A leucine in a surface loop, reached by both CDR2 and CDR3 of the starting nanobody, marked this site on a DUF4399 domain-containing protein from Nitrospinota. Every structure and outcome described here was predicted, and none rests on a measurement.

Target sequence, possibly one domain of the protein: MEPKVTITEPANKAKIFSPVKVCMEVGGITVEPAKKGVNPGKGHHHILFSSLPVDLSQPIGKAEIHMGGGSACQTFELDPSRHVIIALFADGKHIPIKPIVTDRVMITVK

Starting nanobody: EVQLVESGGGVVQPGGSLRLSCVASRITVSRSVMAWYRQTPGNQRDWLATIIGGSYIDYADSVKGRFTVSRDNAKNTVYLQMNSLRPEDTALYYCRDLFDDYWGQGTLVTVSS

Structure prediction before any mutation:
């Protein structure tokens, strides 16, 4: 099965109130805490707002949301606006898996 | 609906070159994650290369140094330049838009003497 991540919540194009719960599911890969190191087919979620990192060969920057404990969901306080939410799967060194495992939704916060 | 149309496939001798094109409609390729894959009969599609935005390009080890991905934003087109082609490069080549999960219909490349 090809590695895949899906943002299961919020729904794409949702019009919702803050706080916003963001949840992800995977296929063909396994979520584990970053502390377990770099293991084939395993990693953890990152949540980015707006765009993907400029350089995917490097660890995802500290300003991005690192779900290094292996959680699948996180809740955010977001200003009323349109937001782009990007899921990006990375190994224990926070380097995105290759080929890229990513998903995107766009929402409006009322 | 997103449409991706690959072209440029054909028959070429070992050591030859081909340039594949992927013309997109209803998306902007510079704002998406675009990728090239290939497939031989009875096998899964194999990832070859990814281009994201204006700055990130990555290649599978099997094609690095021989294949080059590029983009022409004015034509909303992604290219795969294939050099030093080998018989094992014979496959159906696909363009993919990861964010919208669309695939083209593919273009056939045959490397044969």
């Amino acid at each position: 099965m090809e590695p895949k991540v899906t943002i299961t919540e919020p729904a794409n194009k949702a019009k919702i109130f803050s706080p916003v719960k963001v949840c992800m599911e995977v296929g063909g890969i396994t979520v584990e805490p970053a502390k377990k190191g770099v293991n084939p087919g395993k990693g953890h979620h990152h949540i980015l707002f707006s765009s993907l990192p400029v350089d995917l060969s490097q660890p995802i920057g500290k300003a991005e949301i690192h779900m290094g404990g292996g959680s699948a969901c996180q809740t955010f306080e977001l200003d009323p606006s349109r937001h782009v939410i990007i899921a990006l799967f990375a190994d224990g060194k926070h380097i995105p898996i290759k080929p890229i495992v990513t998903d995107r939704v766009m929402i409006t916060v009322k | 609906e997103v449409q991706l149309v690959e072209s440029g496939g054909g028959v070429v001798q070992p050591g030859g070159s081909l340039r594949l094109s992927c013309v997109a409609s209803r998306i902007t390729v510079s704002r998406s994650v675009m990728a090239w894959y290939r497939q031989t009969p009875g096998n899964q599609r194999d990832w070859l290369a990814t281009i994201i935005g204006g700055s990130y390009i990555d290649y599978a080890d099997s094609v690095k140094g021989r294949f080059t991905v590029s983009r022409d934003n004015a034509k909303n087109t992604v290219y795969l330049q294939m050099n030093s082609l080998r018989p094992e490069d014979t496959a159906l080549y696909y363009c993919r838009d990861l964010f919208d999960d669309y695939w083209g219909q593919g273009t056939l490349v045959t490397v044969s003497s």

Residues are numbered sequentially along each chain, not by an antibody scheme. The leucine was the target's Leu52, and the site extended to neighbouring loop residues, the N-terminus and the strand carrying Thr102 to Arg104. All changes were made in the nanobody, and each trial was compared with the incumbent, the best design up to that point.

In trial 1, tryptophan in place of Val33 was predicted to destabilize the complex severely. This CDR1 valine had only grazed the target's Leu52 and Ile100. The variant could not be placed reliably on the target, perhaps because the gap could not hold an indole ring.

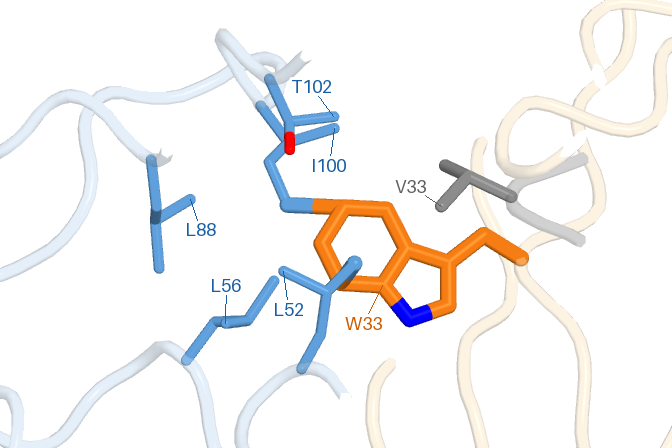
Tryptophan (orange) in place of Val33 (gray), with target residues in blue, including Leu52, Ile100 and Thr102. These views use one predicted model apiece and draw its polar contacts as dashes; the description keeps to bonds found in a majority of the models.

Trial 2 combined lysine in place of Ser55 with glutamate in place of Phe99, and the pair was predicted to be highly deleterious. Ser55, in CDR2, had no lasting target contact, whereas Phe99, in CDR3, lay against the target's Leu52, Thr102, Asp103 and Arg104. No dependable binding mode emerged. Trading that ring for a charge was the likelier cause, although the changes were not separated.

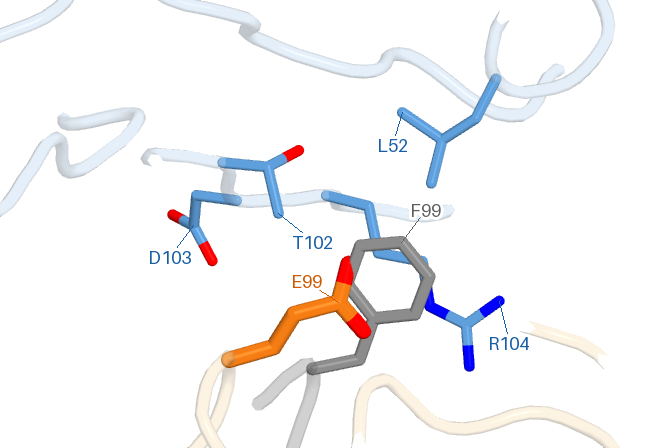
Glutamate in place of Phe99, with the target's Leu52, Thr102, Asp103 and Arg104.

Valine in place of Tyr56 and aspartate in place of Arg96, tested together in trial 3, were predicted to weaken binding greatly. The CDR2 tyrosine had rested on the target's Leu56, and the CDR3 arginine had formed a salt bridge with the target's Glu2. The variant's position was uncertain. A smaller packing surface or an acid facing an acid could each have contributed.

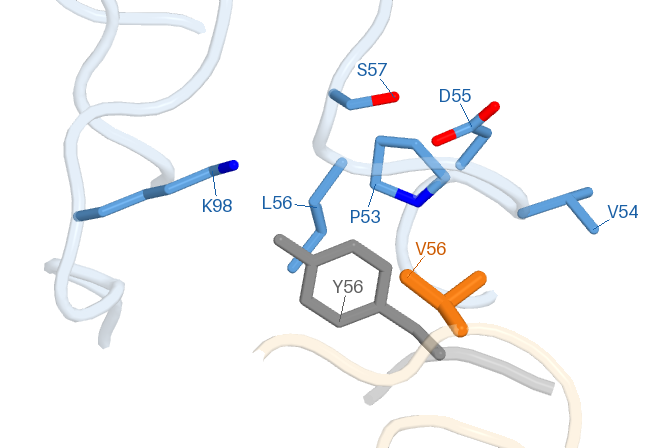
Valine in place of Tyr56, with the target's Pro53 to Ser57 and Lys98.

In trial 4, methionine in place of Phe99 was predicted to destabilize the complex markedly. Methionine kept the position hydrophobic, yet no clear arrangement was found. This suggested that the patch formed by the target's Leu52 and Thr102 to Arg104 suited a flat, rigid ring better than a flexible chain.

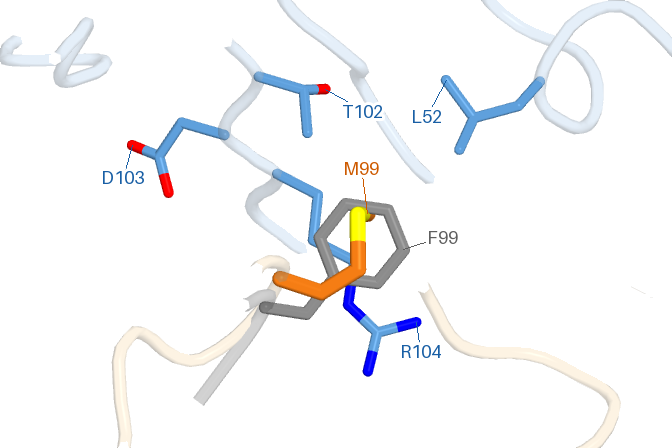
Methionine in place of Phe99, with the target's Leu52 and Thr102 to Arg104.

Trial 5 introduced threonine in place of Val33 and tyrosine in place of Arg96, which together were predicted to be deleterious. Threonine brought a hydroxyl to a position near the target's Leu52 and Ile100, and tyrosine lacked the charge that had paired with the target's Glu2. The modelled complex was unreliable, and neither change could be singled out.

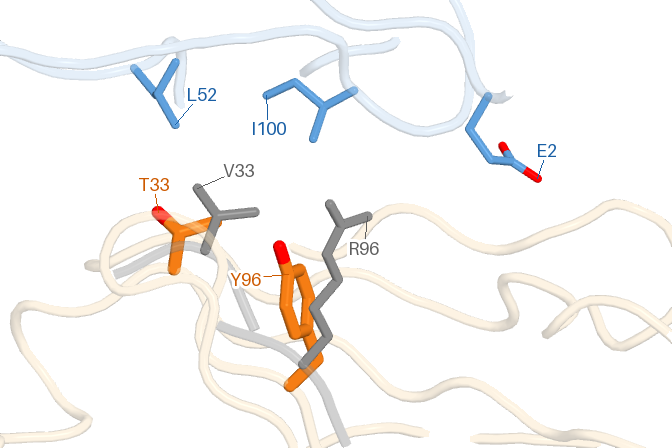
Threonine in place of Val33 and tyrosine in place of Arg96, with the target's Glu2, Leu52 and Ile100.

Asparagine in place of Arg96, the only change in trial 6, was predicted to weaken binding sharply. A short, neutral amide could not reproduce the salt bridge to the target's Glu2, and the nanobody had no well-defined placement. Arginine's charge and reach therefore appeared important, consistent with the aspartate and tyrosine variants.

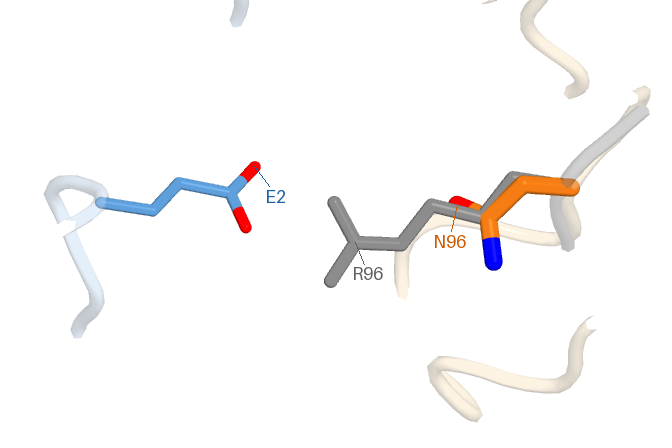
Asparagine in place of Arg96, overlaid on the earlier design's pose, with the target's Glu2.

For trial 7, isoleucine in place of Thr50 was predicted to be strongly deleterious. This CDR2 threonine had made only glancing contact with the target's Ile100. A more hydrophobic residue might have packed better there, but no credible complex resulted, so the small size or the hydroxyl of threonine may have mattered.

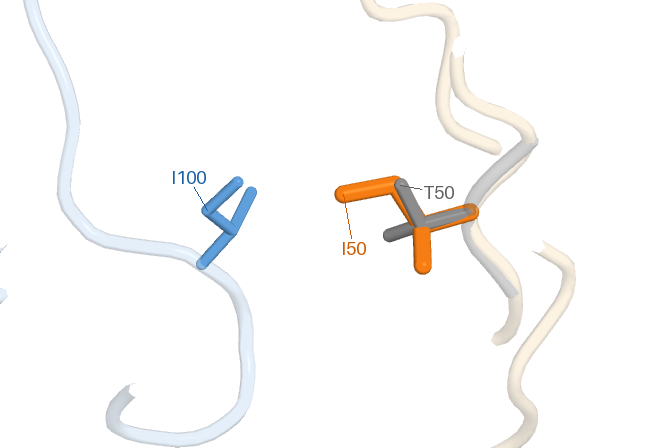
Isoleucine in place of Thr50, overlaid on the earlier design's pose, with the target's Ile100.

In trial 8, methionine in place of Val33 was predicted to destabilize the complex substantially. As with tryptophan, the new contacts could not be established. Valine's light contact with the target's Leu52 and Ile100 apparently did not mean that there was room for a longer side chain.

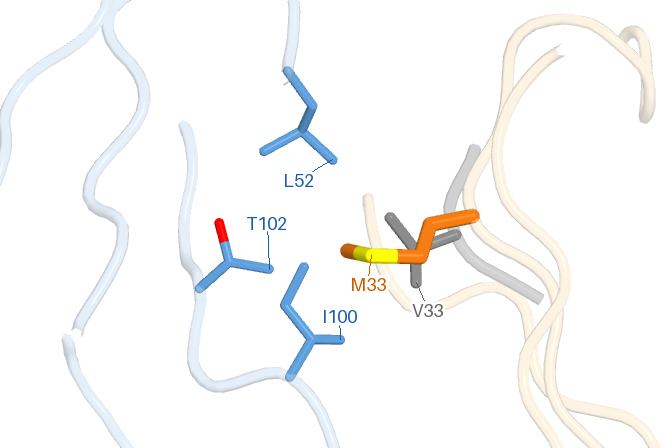
Methionine in place of Val33, with the target's Leu52, Ile100 and Thr102.

Tryptophan in place of Thr50, in trial 9, was predicted to weaken binding considerably. The slight contact with the target's Ile100 gave way to an unresolved interface. Both replacements tried here were larger and less polar than threonine, so crowding and loss of the hydroxyl remained equally possible explanations.

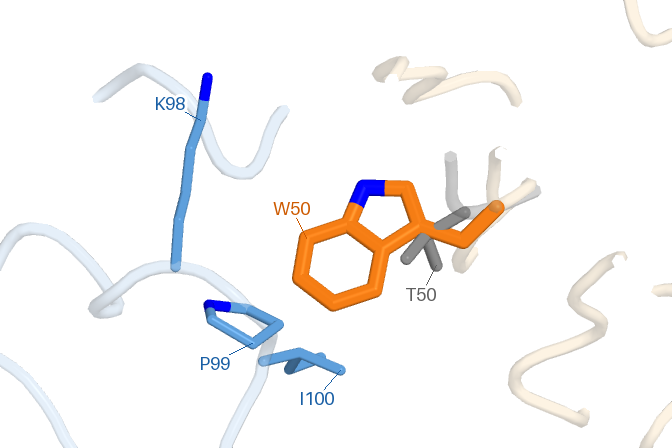
Tryptophan in place of Thr50, with the target's Lys98, Pro99 and Ile100.

In trial 10, valine in place of Ile52 was predicted to stabilize the complex, and this variant became the incumbent. The CDR2 isoleucine had packed against the target's Leu52 and Leu56, while valine retained only Leu56. The contacts did not explain the gain, although isoleucine's particular shape may have fitted awkwardly.

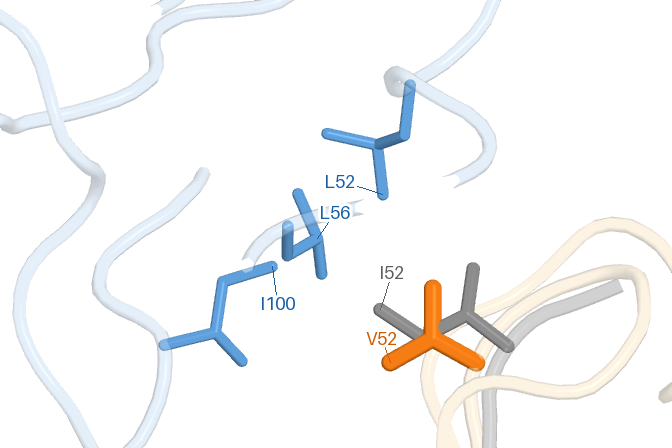
Valine in place of Ile52, with the target's Leu52, Leu56 and Ile100.

Trial 11 paired leucine in place of Val33 with glutamate in place of Leu98, a combination predicted to be very deleterious. In the incumbent, Val33 sat against the target's Ile100, and Leu98 of CDR3 brushed the target's Ile100 and Thr102. The variant had no trustworthy placement. Extra bulk at position 33, a charge beside a nonpolar surface, or both may have been responsible.

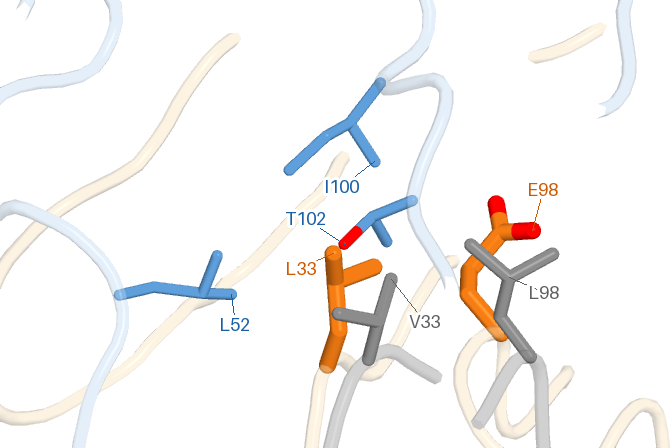
Leucine in place of Val33 and glutamate in place of Leu98, with the target's Leu52, Ile100 and Thr102.

In trial 12, phenylalanine in place of Val52 was predicted to weaken binding. Valine's contact with the target's Leu56 had no reliable counterpart in the variant. Hydrophobicity alone seemed insufficient, and the ring may have been too broad for the space.

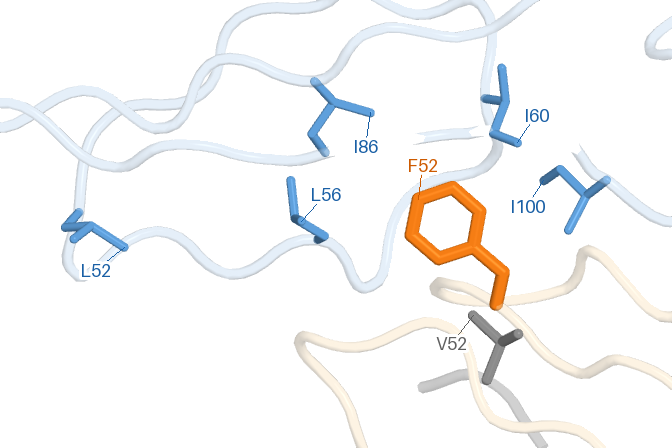
Phenylalanine in place of Val52, with target residues including Leu52, Leu56 and Ile100.

With glutamate in place of Val52, trial 13 was predicted to destabilize the complex heavily. The binding mode again remained undetermined. A carboxylate beside the target's Leu56 would probably give up water without finding a polar partner, which could explain why it fared worse than phenylalanine.

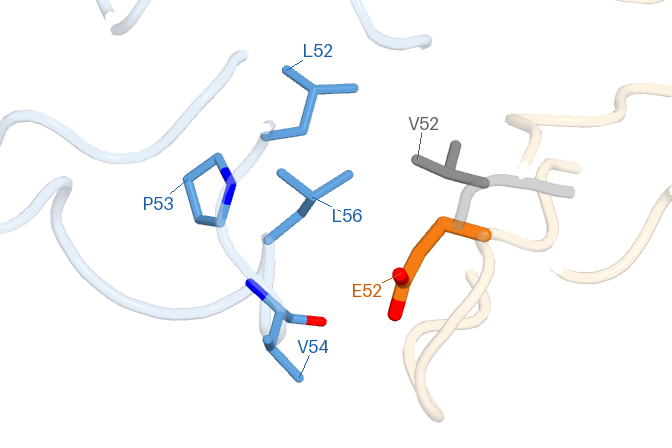
Glutamate in place of Val52, with the target's Leu52, Pro53, Val54 and Leu56.

Trial 14 tested leucine in place of Tyr56 alongside serine in place of Arg96, and was predicted to weaken binding drastically. In the incumbent, the tyrosine lay on the target's Leu56 and Lys98, and the arginine still paired with the target's Glu2. No convincing complex was obtained. Since losing the arginine had been costly on its own, the result said little about leucine.

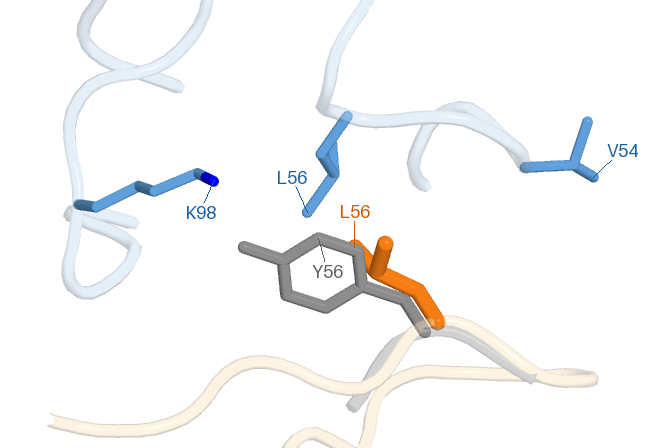
Leucine in place of Tyr56, with the target's Val54, Leu56 and Lys98.

In trial 15, threonine in place of Arg31 together with glycine in place of Ser55 was predicted to be highly beneficial, and both changes joined Val52 in the new incumbent. Residue 31, in CDR1, kept its backbone hydrogen bond to the target's Arg104, and residue 55 still lacked a stable target contact. The nanobody's Tyr56, however, gained packing against the target's Asp55. Glycine may have let CDR2 settle differently, or threonine may have removed a positive charge from the vicinity of the target's Arg104; neither was tested alone.

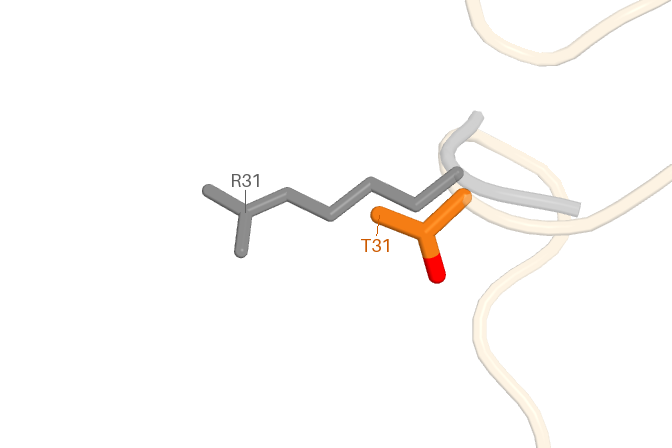
Threonine in place of Arg31, with no target residue near enough to be drawn.

Leucine in place of Val52, in trial 16, was predicted to strengthen binding and was carried forward. Valine by then contacted both Leu52 and Leu56 of the target, and leucine did the same, while the nanobody's Tyr56 extended its packing to the target's Val54. Leucine branches farther from the backbone than valine or isoleucine, which may have improved the fit without the breadth of phenylalanine or the charge of glutamate.

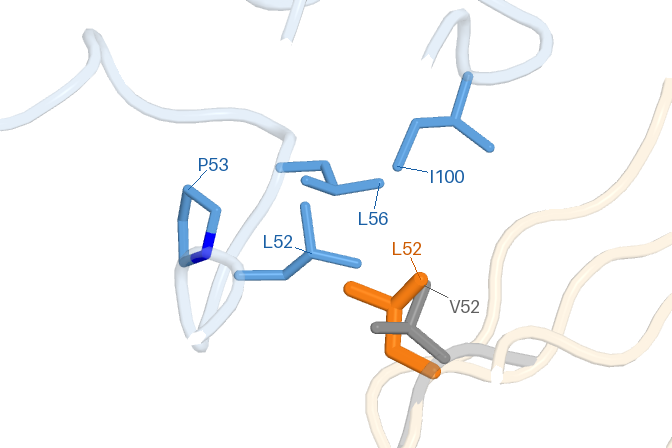
Leucine in place of Val52, with the target's Leu52, Pro53, Leu56 and Ile100.

In trial 17, threonine in place of Val33, this time alone, was predicted to destabilize the complex greatly. Threonine still skimmed the target's Leu52 but no longer reached Ile100. The nanobody's Leu98 gained packing on the target's Thr102, but its Thr31 lost the backbone hydrogen bond to the target's Arg104, and its Asp101 lost a salt bridge to the target's Lys4. Because threonine and valine are similar in size, the position appeared to need a side chain that was nonpolar as well as small.

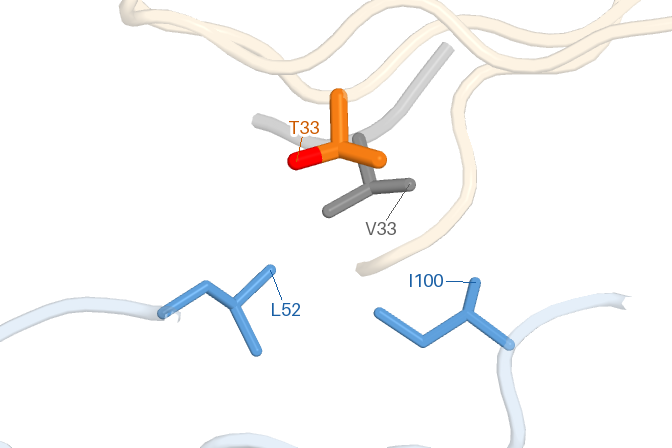
Threonine in place of Val33, with the target's Leu52 and Ile100.

Trial 18 put valine in place of Leu52 and glutamine in place of Tyr56, and together they were predicted to be strongly deleterious. Valine touched the target's Leu56 but not its Leu52. Glutamine packed on the target's Leu56 and hydrogen-bonded to its backbone, but lost the tyrosine's contacts with the target's Val54 and Asp55. Valine had already fared less well than leucine, and the larger loss here suggested that the new hydrogen bond did not make up for the missing ring.

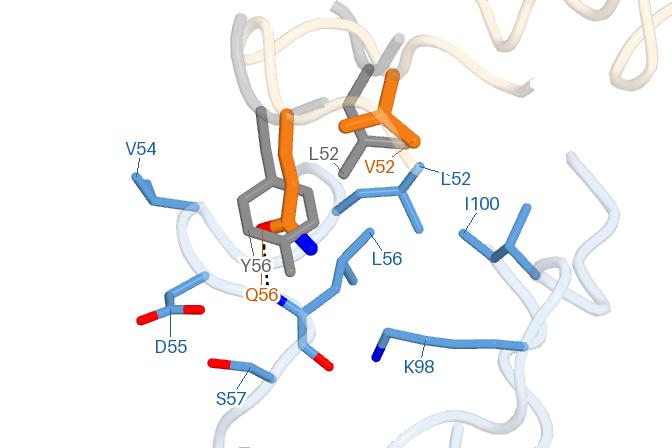
Valine in place of Leu52 and glutamine in place of Tyr56, with target residues including Leu52, Val54 to Ser57 and Lys98.

The best design overall was that of trial 16, which differed from the start by Thr31, Leu52 and Gly55. It was predicted to bind far more strongly than the starting nanobody, and its interface was modelled with confidence.

Final nanobody: EVQLVESGGGVVQPGGSLRLSCVASRITVSTSVMAWYRQTPGNQRDWLATILGGGYIDYADSVKGRFTVSRDNAKNTVYLQMNSLRPEDTALYYCRDLFDDYWGQGTLVTVSS

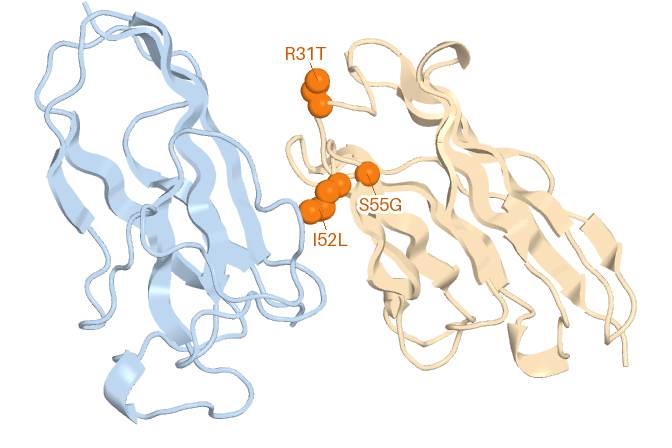
The whole final complex, with the target in pale blue, the nanobody in pale orange and the side chains that differ from the start as orange spheres.

The predictions favored nonpolar packing around the target's leucines, flanked by complementary charges. The nanobody's position 52 suited a medium-sized aliphatic side chain, preferably leucine, against the target's Leu52 and Leu56. Its Phe99 covered the target's Leu52 and Thr102 to Arg104, and its Tyr56 lay along the target's Val54 to Leu56, although the tyrosine was never changed alone. Thr31 and Gly55 were favored as a pair, with the Thr31 backbone bonded to the target's Arg104.

The target's Glu2 called for a long, positive side chain, supplied by the nanobody's Arg96 and supported by a hydrogen bond from its Tyr37. Other modelled contacts went untested: the nanobody's Trp47 packed on the target's Lys98 and Pro99, its Asp58, Asp61 and Tyr59 backbone engaged that same lysine, and its Asp101 paired with the target's Lys4.

On the nanobody, the predictions argued against enlarging Val33 or Thr50, making position 33 polar, placing an aromatic ring or an acid at position 52, and giving up the ring of Phe99 or the charge of Arg96.